Shaping a nanobody against a DUF1330 protein

An arginine on one of the target's strands is the landmark of this binding site, offering a positive tip, a long stem to lean on and backbone for hydrogen bonds. The target is a DUF1330 domain-containing protein from Alphaproteobacteria, and the binder is a nanobody. All structures and binding effects here are computed rather than measured, so they may be mistaken.

The target sequence is: MAAYIIAQIDVTDLEGYKKYASQTVAIAESFGGKCLVKAGASEQIEGAGPDRHVVIEMPDVATAKAFYNSDVYRAILPIALKNSNRDLVIVEGV

The starting nanobody is: EVQLVESGGGLVQPGGSLRLSCAASGFTISSKISIGWVRRAPGKGEELVARIPLRSGRQYYADSVKGRFTISADISKNTAYLQMNSLRVEDTAVYYCARYEFIDDEWDYIVIWGQGTLVTVSS

Residues are numbered sequentially along each chain, with no antibody scheme, which makes that arginine target R52. Each trial mutates the baseline, meaning the best design so far, and is compared with it. Mutations are always in the binder.

What does F102Y+D108H do in the CDR3 loop, where F102 rests against target R52 and D108 forms a salt bridge with target K18? The pair is predicted to be very harmful, and no reliable binding pose emerges. Histidine gives up the negative charge that suits lysine, while tyrosine adds a hydroxyl that needs room and a partner. Either could be responsible.

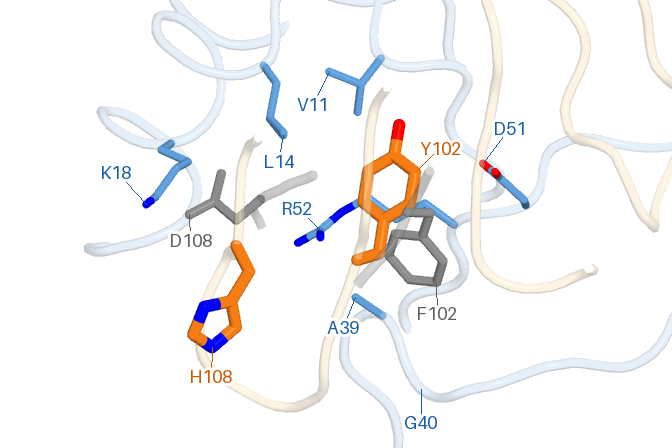
F102Y+D108H is shown near target K18 and R52, with old side chains in gray, new ones in orange and target residues in blue. Each close-up shows one of several predicted models, with close polar atoms joined by dashes; the text follows the consensus of the predictions, so the two can differ.

How about Y109D, which replaces a CDR3 tyrosine lying against target L14? It is predicted to be very harmful to this baseline, leaving the nanobody's placement uncertain. Perhaps the loop, as arranged here, cannot make up for trading a ring beside a leucine for a small, charged group.

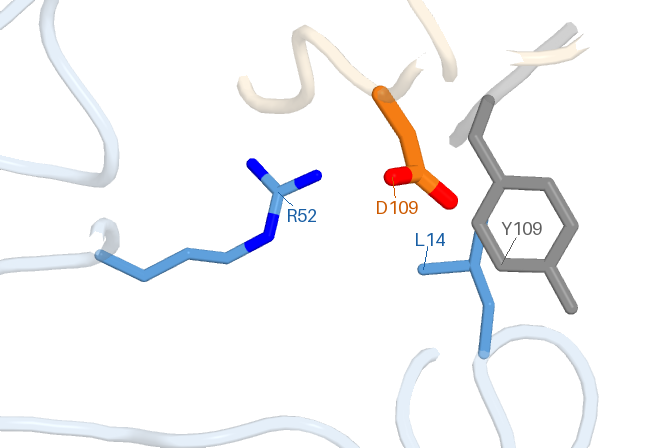
Y109D is shown with target L14 and R52.

In CDR2, R51 hydrogen-bonds to the backbone of target V11 and T12, while R55 bonds to target S42 and lies along Q44, G49 and D51. What follows from R51L+R55L? The prediction is that it is very harmful, with no dependable complex. Leucine's side chain cannot donate hydrogen bonds, which plausibly matters at both positions, though this trial cannot separate them.

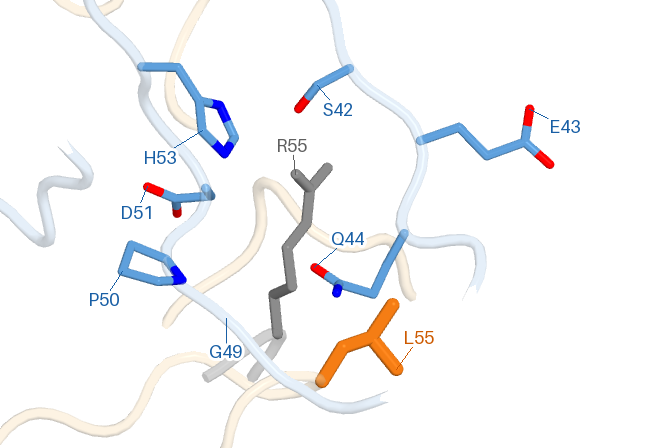
R55L, laid onto the earlier design's pose, appears with target S42, Q44, G49 and D51.

What happens with I33F, at a CDR1 position that has no steady contact with the target? It is predicted to be helpful and joins the baseline. F33 makes no lasting contact either, but binder D104 gains a salt bridge with target R52. The larger side chain may act indirectly, by adjusting how the binding loops sit.

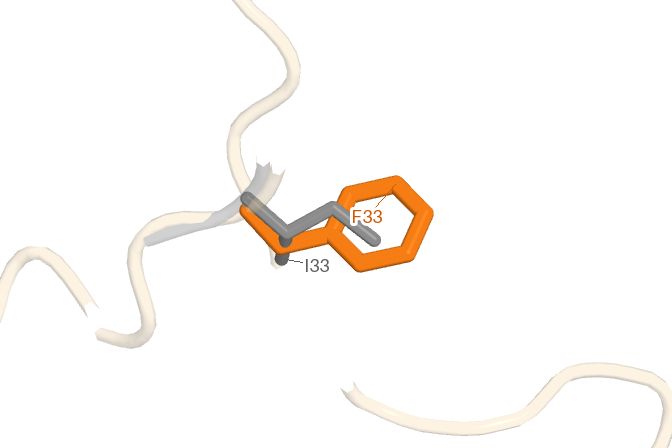
I33F is shown with no target residue close enough to draw.

Binder R51 now hydrogen-bonds to the backbone of target V11, so how does R51G fare? Removing the side chain is predicted to be very harmful, and the pose becomes unreliable. The likely cost is the lost bond, possibly along with the extra flexibility of glycine.

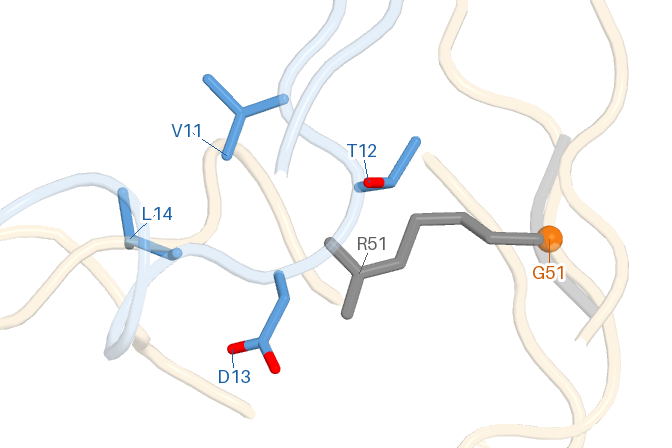
R51G, laid onto the earlier design's pose, appears with target V11, T12 and L14.

W107 in CDR3 nestles among target V11, Y17, A21, A39, R52 and V54. What is the effect of W107I? This mutation is predicted to be very harmful, and it yields no trustworthy pose. Isoleucine is hydrophobic too, but is probably too small to span a pocket assembled from helix, strand and loop.

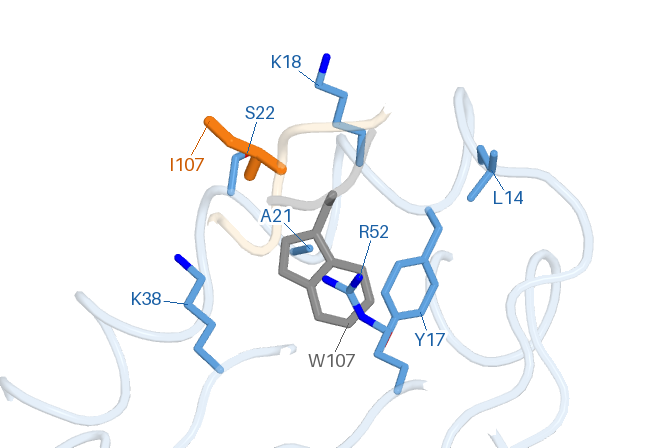
W107I is shown with target Y17, K18, A21 and R52.

And W107Y, which offers the same pocket a different aromatic ring? Tyrosine is also predicted to be very harmful, again without a settled complex. Together, these trials suggest that the pocket depends on the size and shape of tryptophan's fused rings.

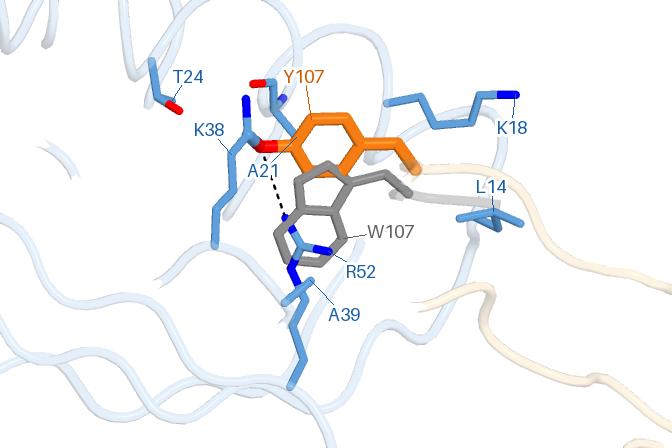
W107Y is shown with target K18, A21, A39 and R52.

What comes of F102S, given that the binder's phenylalanine now touches target L14 and R52? The swap is predicted to be very harmful, and the nanobody cannot be placed with confidence. A small polar residue may supply neither the nonpolar contact nor the support for the loop's shape that this position needs.

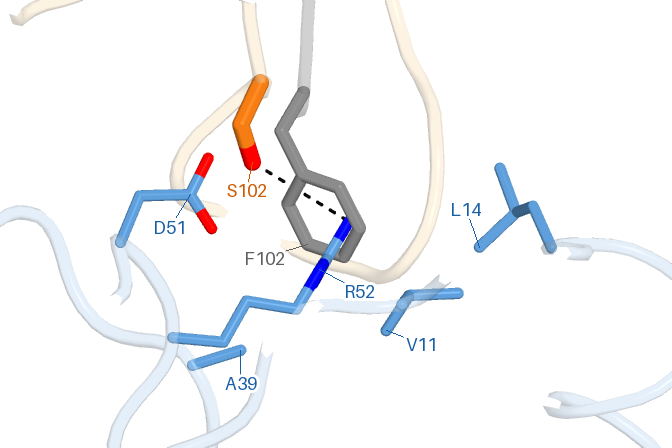
F102S is shown with target L14, D51 and R52.

Binder R51 reaches the backbone of target V11 with its side chain, whereas binder D105 bonds to target A39 backbone to backbone. Where does R51Y+D105M lead? It is predicted to be very harmful, with no clear pose to inspect. Tyrosine seems a poor stand-in for a flexible, positive donor, but methionine may share the blame.

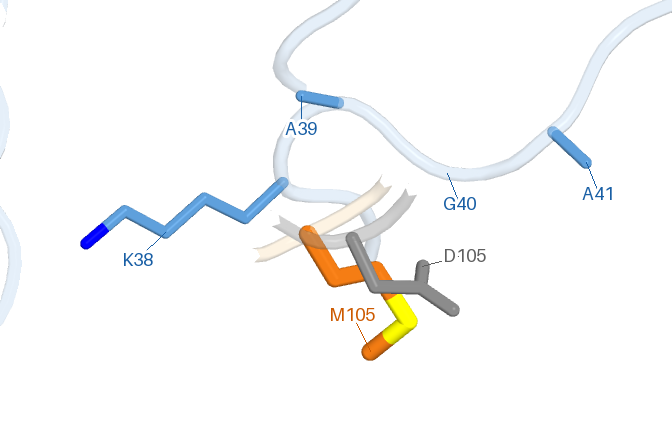
D105M is shown with target K38, A39, G40 and A41.

What about R51K+F102P, which changes both the arginine bonded to target V11 and the ring against target L14 and R52? Together they are predicted to be helpful, and both are carried forward. K51 keeps the bond to V11, while P102 only grazes target D51 and R52. Binder I103 and E106 gain backbone hydrogen bonds to R52, W107 picks up target K38, and D104 loses its salt bridge. Lysine plausibly preserves arginine's role, and proline may hold CDR3 in a useful shape as serine could not, but neither mutation can be credited alone.

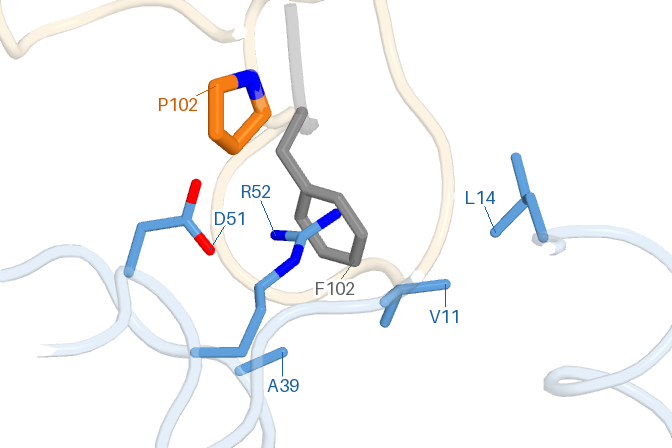
F102P is shown with target L14, D51 and R52.

Binder I52 in CDR2 has no steady target contact, and E106 meets target R52 through a backbone hydrogen bond. How does I52L+E106S compare? This pair is predicted to be helpful and enters the baseline. L52 still makes no regular contact, and S106 keeps the backbone bond. Binder S56 gains a contact with target P50, while I103 loses its bond to R52. These shifts do not clearly explain the gain.

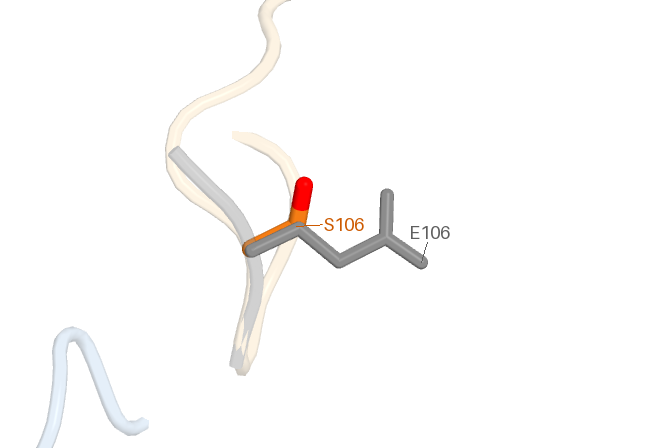
E106S is shown with no target residue near enough to appear.

What does P102F+D108H do, now that P102 sits against target D51 and D108 has both its salt bridge to target K18 and a backbone bond to R52? The combination is predicted to be very harmful. F102 still touches D51, but H108 loses both interactions and merely brushes target L14. Binder D105 loses its bond to target A39, and W107 slips away from target V11 and Y17. New contacts, from R55 to target P50 and from W107 to K18, do not compensate. D108H has now appeared in two harmful pairs, which casts suspicion on the lost charge without isolating it.

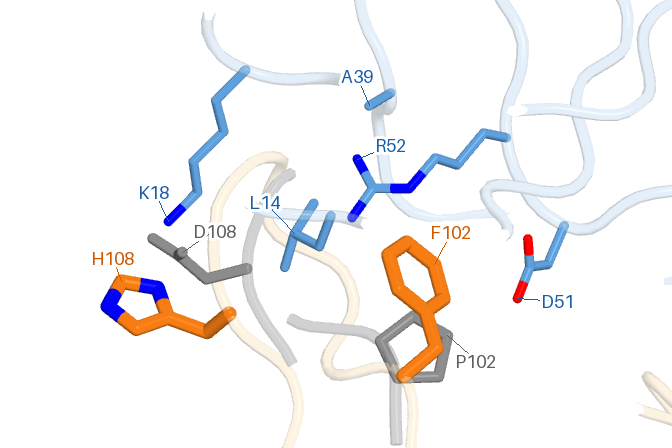
P102F+D108H is shown with target L14, K18, D51 and R52.

How does D105N turn out, removing a charge from the residue whose backbone pairs with target A39? It is predicted to be harmless, changing little, and the baseline keeps D105. The bond to A39 survives, and binder I103 regains its backbone bond to target R52. A contact made through the backbone can presumably tolerate so similar a side chain.

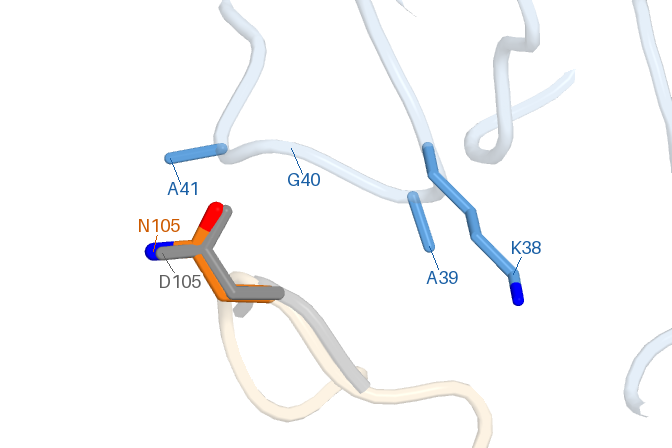
D105N is shown with target K38, A39, G40 and A41.

Binder Y109 now lies against target V11, L14 and R52. What does Y109D do on this baseline? Here it is predicted to be helpful, and it is kept. D109 still touches L14 and forms a salt bridge with R52. Binder P102 also settles against R52 and W107 against target K18, although D108 comes close to the like charge of target E15. The same mutation was very harmful in the starting design, so the intervening changes have probably positioned the loop where aspartate can reach the arginine. A mutation's value can depend on the sequence around it.

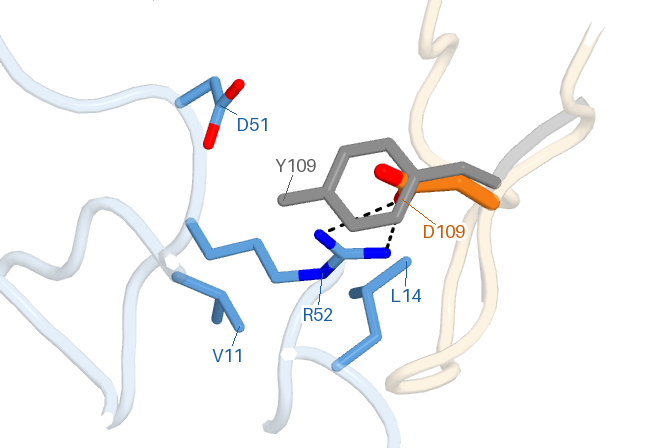
Y109D is shown with target V11, L14, D51 and R52.

What of Y100V, at a CDR3 tyrosine that only skims target L14? Valine is predicted to be very harmful. It has no steady target contact, and binder R55 loses touch with target D51, as P102 does with R52. Binder D108 moves away from target E15, evidently too small a relief. The tyrosine may buttress the binding loops, a role its slight contact with the target would conceal.

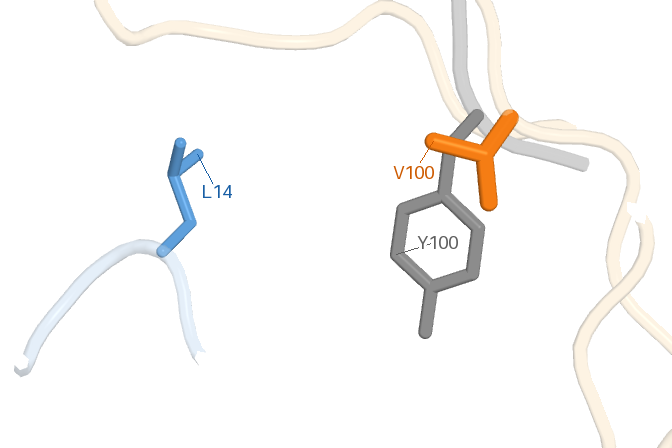
Y100V is shown beside target L14.

What happens when S106E restores glutamate at a position that has a backbone bond to target R52? The reversal is predicted to be harmless but no better, so S106 stays. The bond persists, while binder P102 loses contact with R52 and D108 parts from target E15. This hints that I52L supplied the earlier gain from I52L+E106S, although the baseline has changed since then.

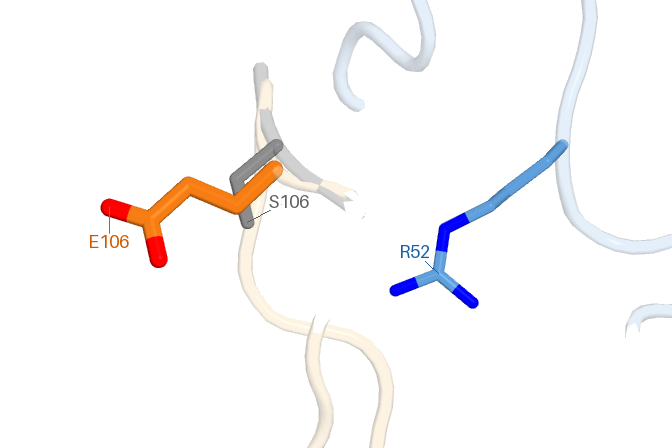
S106E is shown beside target R52.

Binder R55 hydrogen-bonds to target S42 and Q44 and stretches along G49 and D51. How does R55L fare by itself? It is predicted to be very harmful. Leucine still touches Q44 and G49, but the hydrogen bonds and the contact with D51 are gone. This polar target loop appears to prefer a long side chain that donates hydrogen bonds.

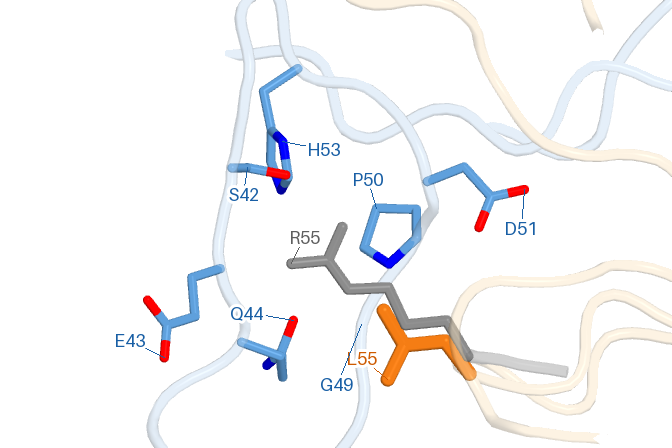
R55L is shown with target S42, Q44, G49 and D51.

What follows from R55Y+S56V, which changes that same arginine along with a serine that bonds to target D10 and touches G49? These mutations are predicted to be very harmful, and no convincing pose remains. Tyrosine may fail to reproduce arginine's bonds, and valine lacks the hydroxyl that served D10. Their separate shares are unknown.

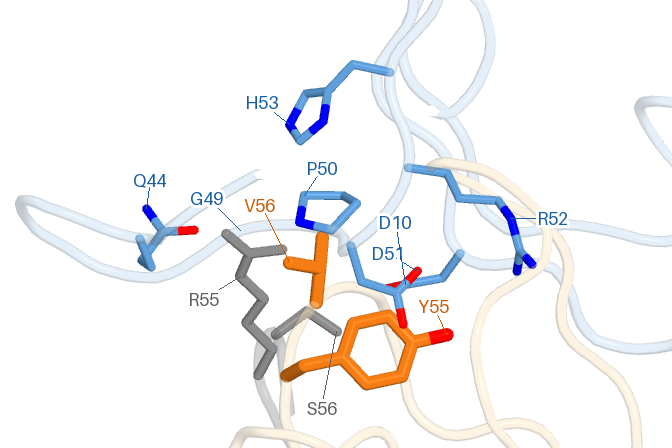
R55Y+S56V, laid onto the earlier design's pose, appears with target D10, Q44, G49 and D51.

How does S106Y do, placing a ring where serine has its backbone bond to target R52? It is predicted to be harmful, though less severely than the other setbacks, and is not kept. The bond remains, while binder P102 leaves R52 and D108 draws away from target E15. The harmless S106E shows the same shifts, so the contacts do not explain the difference. The bulky ring may simply suit the loop less well.

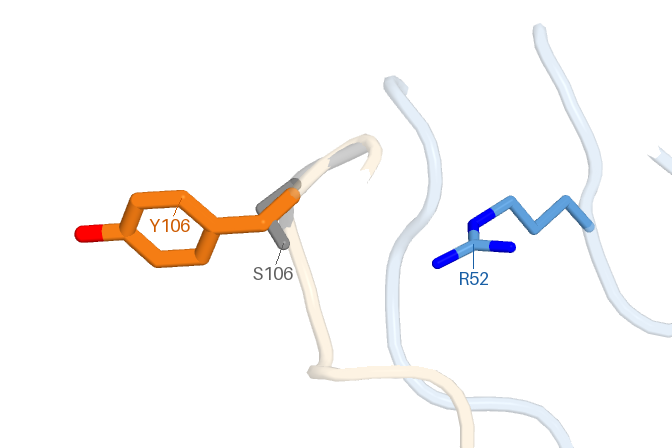
S106Y is shown beside target R52.

The best design of the series carries I33F+R51K+I52L+F102P+E106S+Y109D. It is predicted to be far better than the starting nanobody, and its interface is modelled with confidence.

Its sequence is: EVQLVESGGGLVQPGGSLRLSCAASGFTISSKFSIGWVRRAPGKGEELVAKLPLRSGRQYYADSVKGRFTISADISKNTAYLQMNSLRVEDTAVYYCARYEPIDDSWDDIVIWGQGTLVTVSS

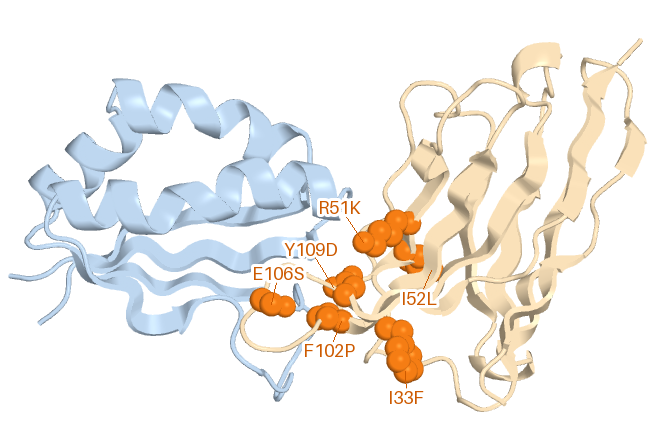
The whole final complex is shown with the target in pale blue, the binder in pale orange and the side chains that differ from the start as orange spheres.

So what does this target want from a binder? In CDR2, the predictions favor hydrogen-bond donors: a long, positive side chain at 51 for the backbone of target V11 and T12, and arginine at 55 for target S42 and Q44. Binder S56 bonds to target D10, and R58 forms salt bridges with target D10 and D87, although S56 is never varied alone and R58 is untested.

In CDR3, they favor tryptophan at 107, filling the pocket around target V11, Y17, A21 and V54, and probably an acid at 108 for target K18. Target R52 is best met by backbone bonds at binder 106 and 108 and by aspartate at 109, provided the loop is arranged as in the later designs, which carry proline at 102. Residues with little direct contact also seem to count, with phenylalanine favored at 33 and tyrosine at 100. There is some freedom where the backbone makes the bond, since 105 accepts aspartate or asparagine and 106 accepts serine or glutamate.

The predictions argue against shrinking binder W107 or Y100, stripping the positive donors from 51 or 55, placing serine at 102 or tyrosine at 106, and pairing histidine at 108 with an aromatic ring at 102.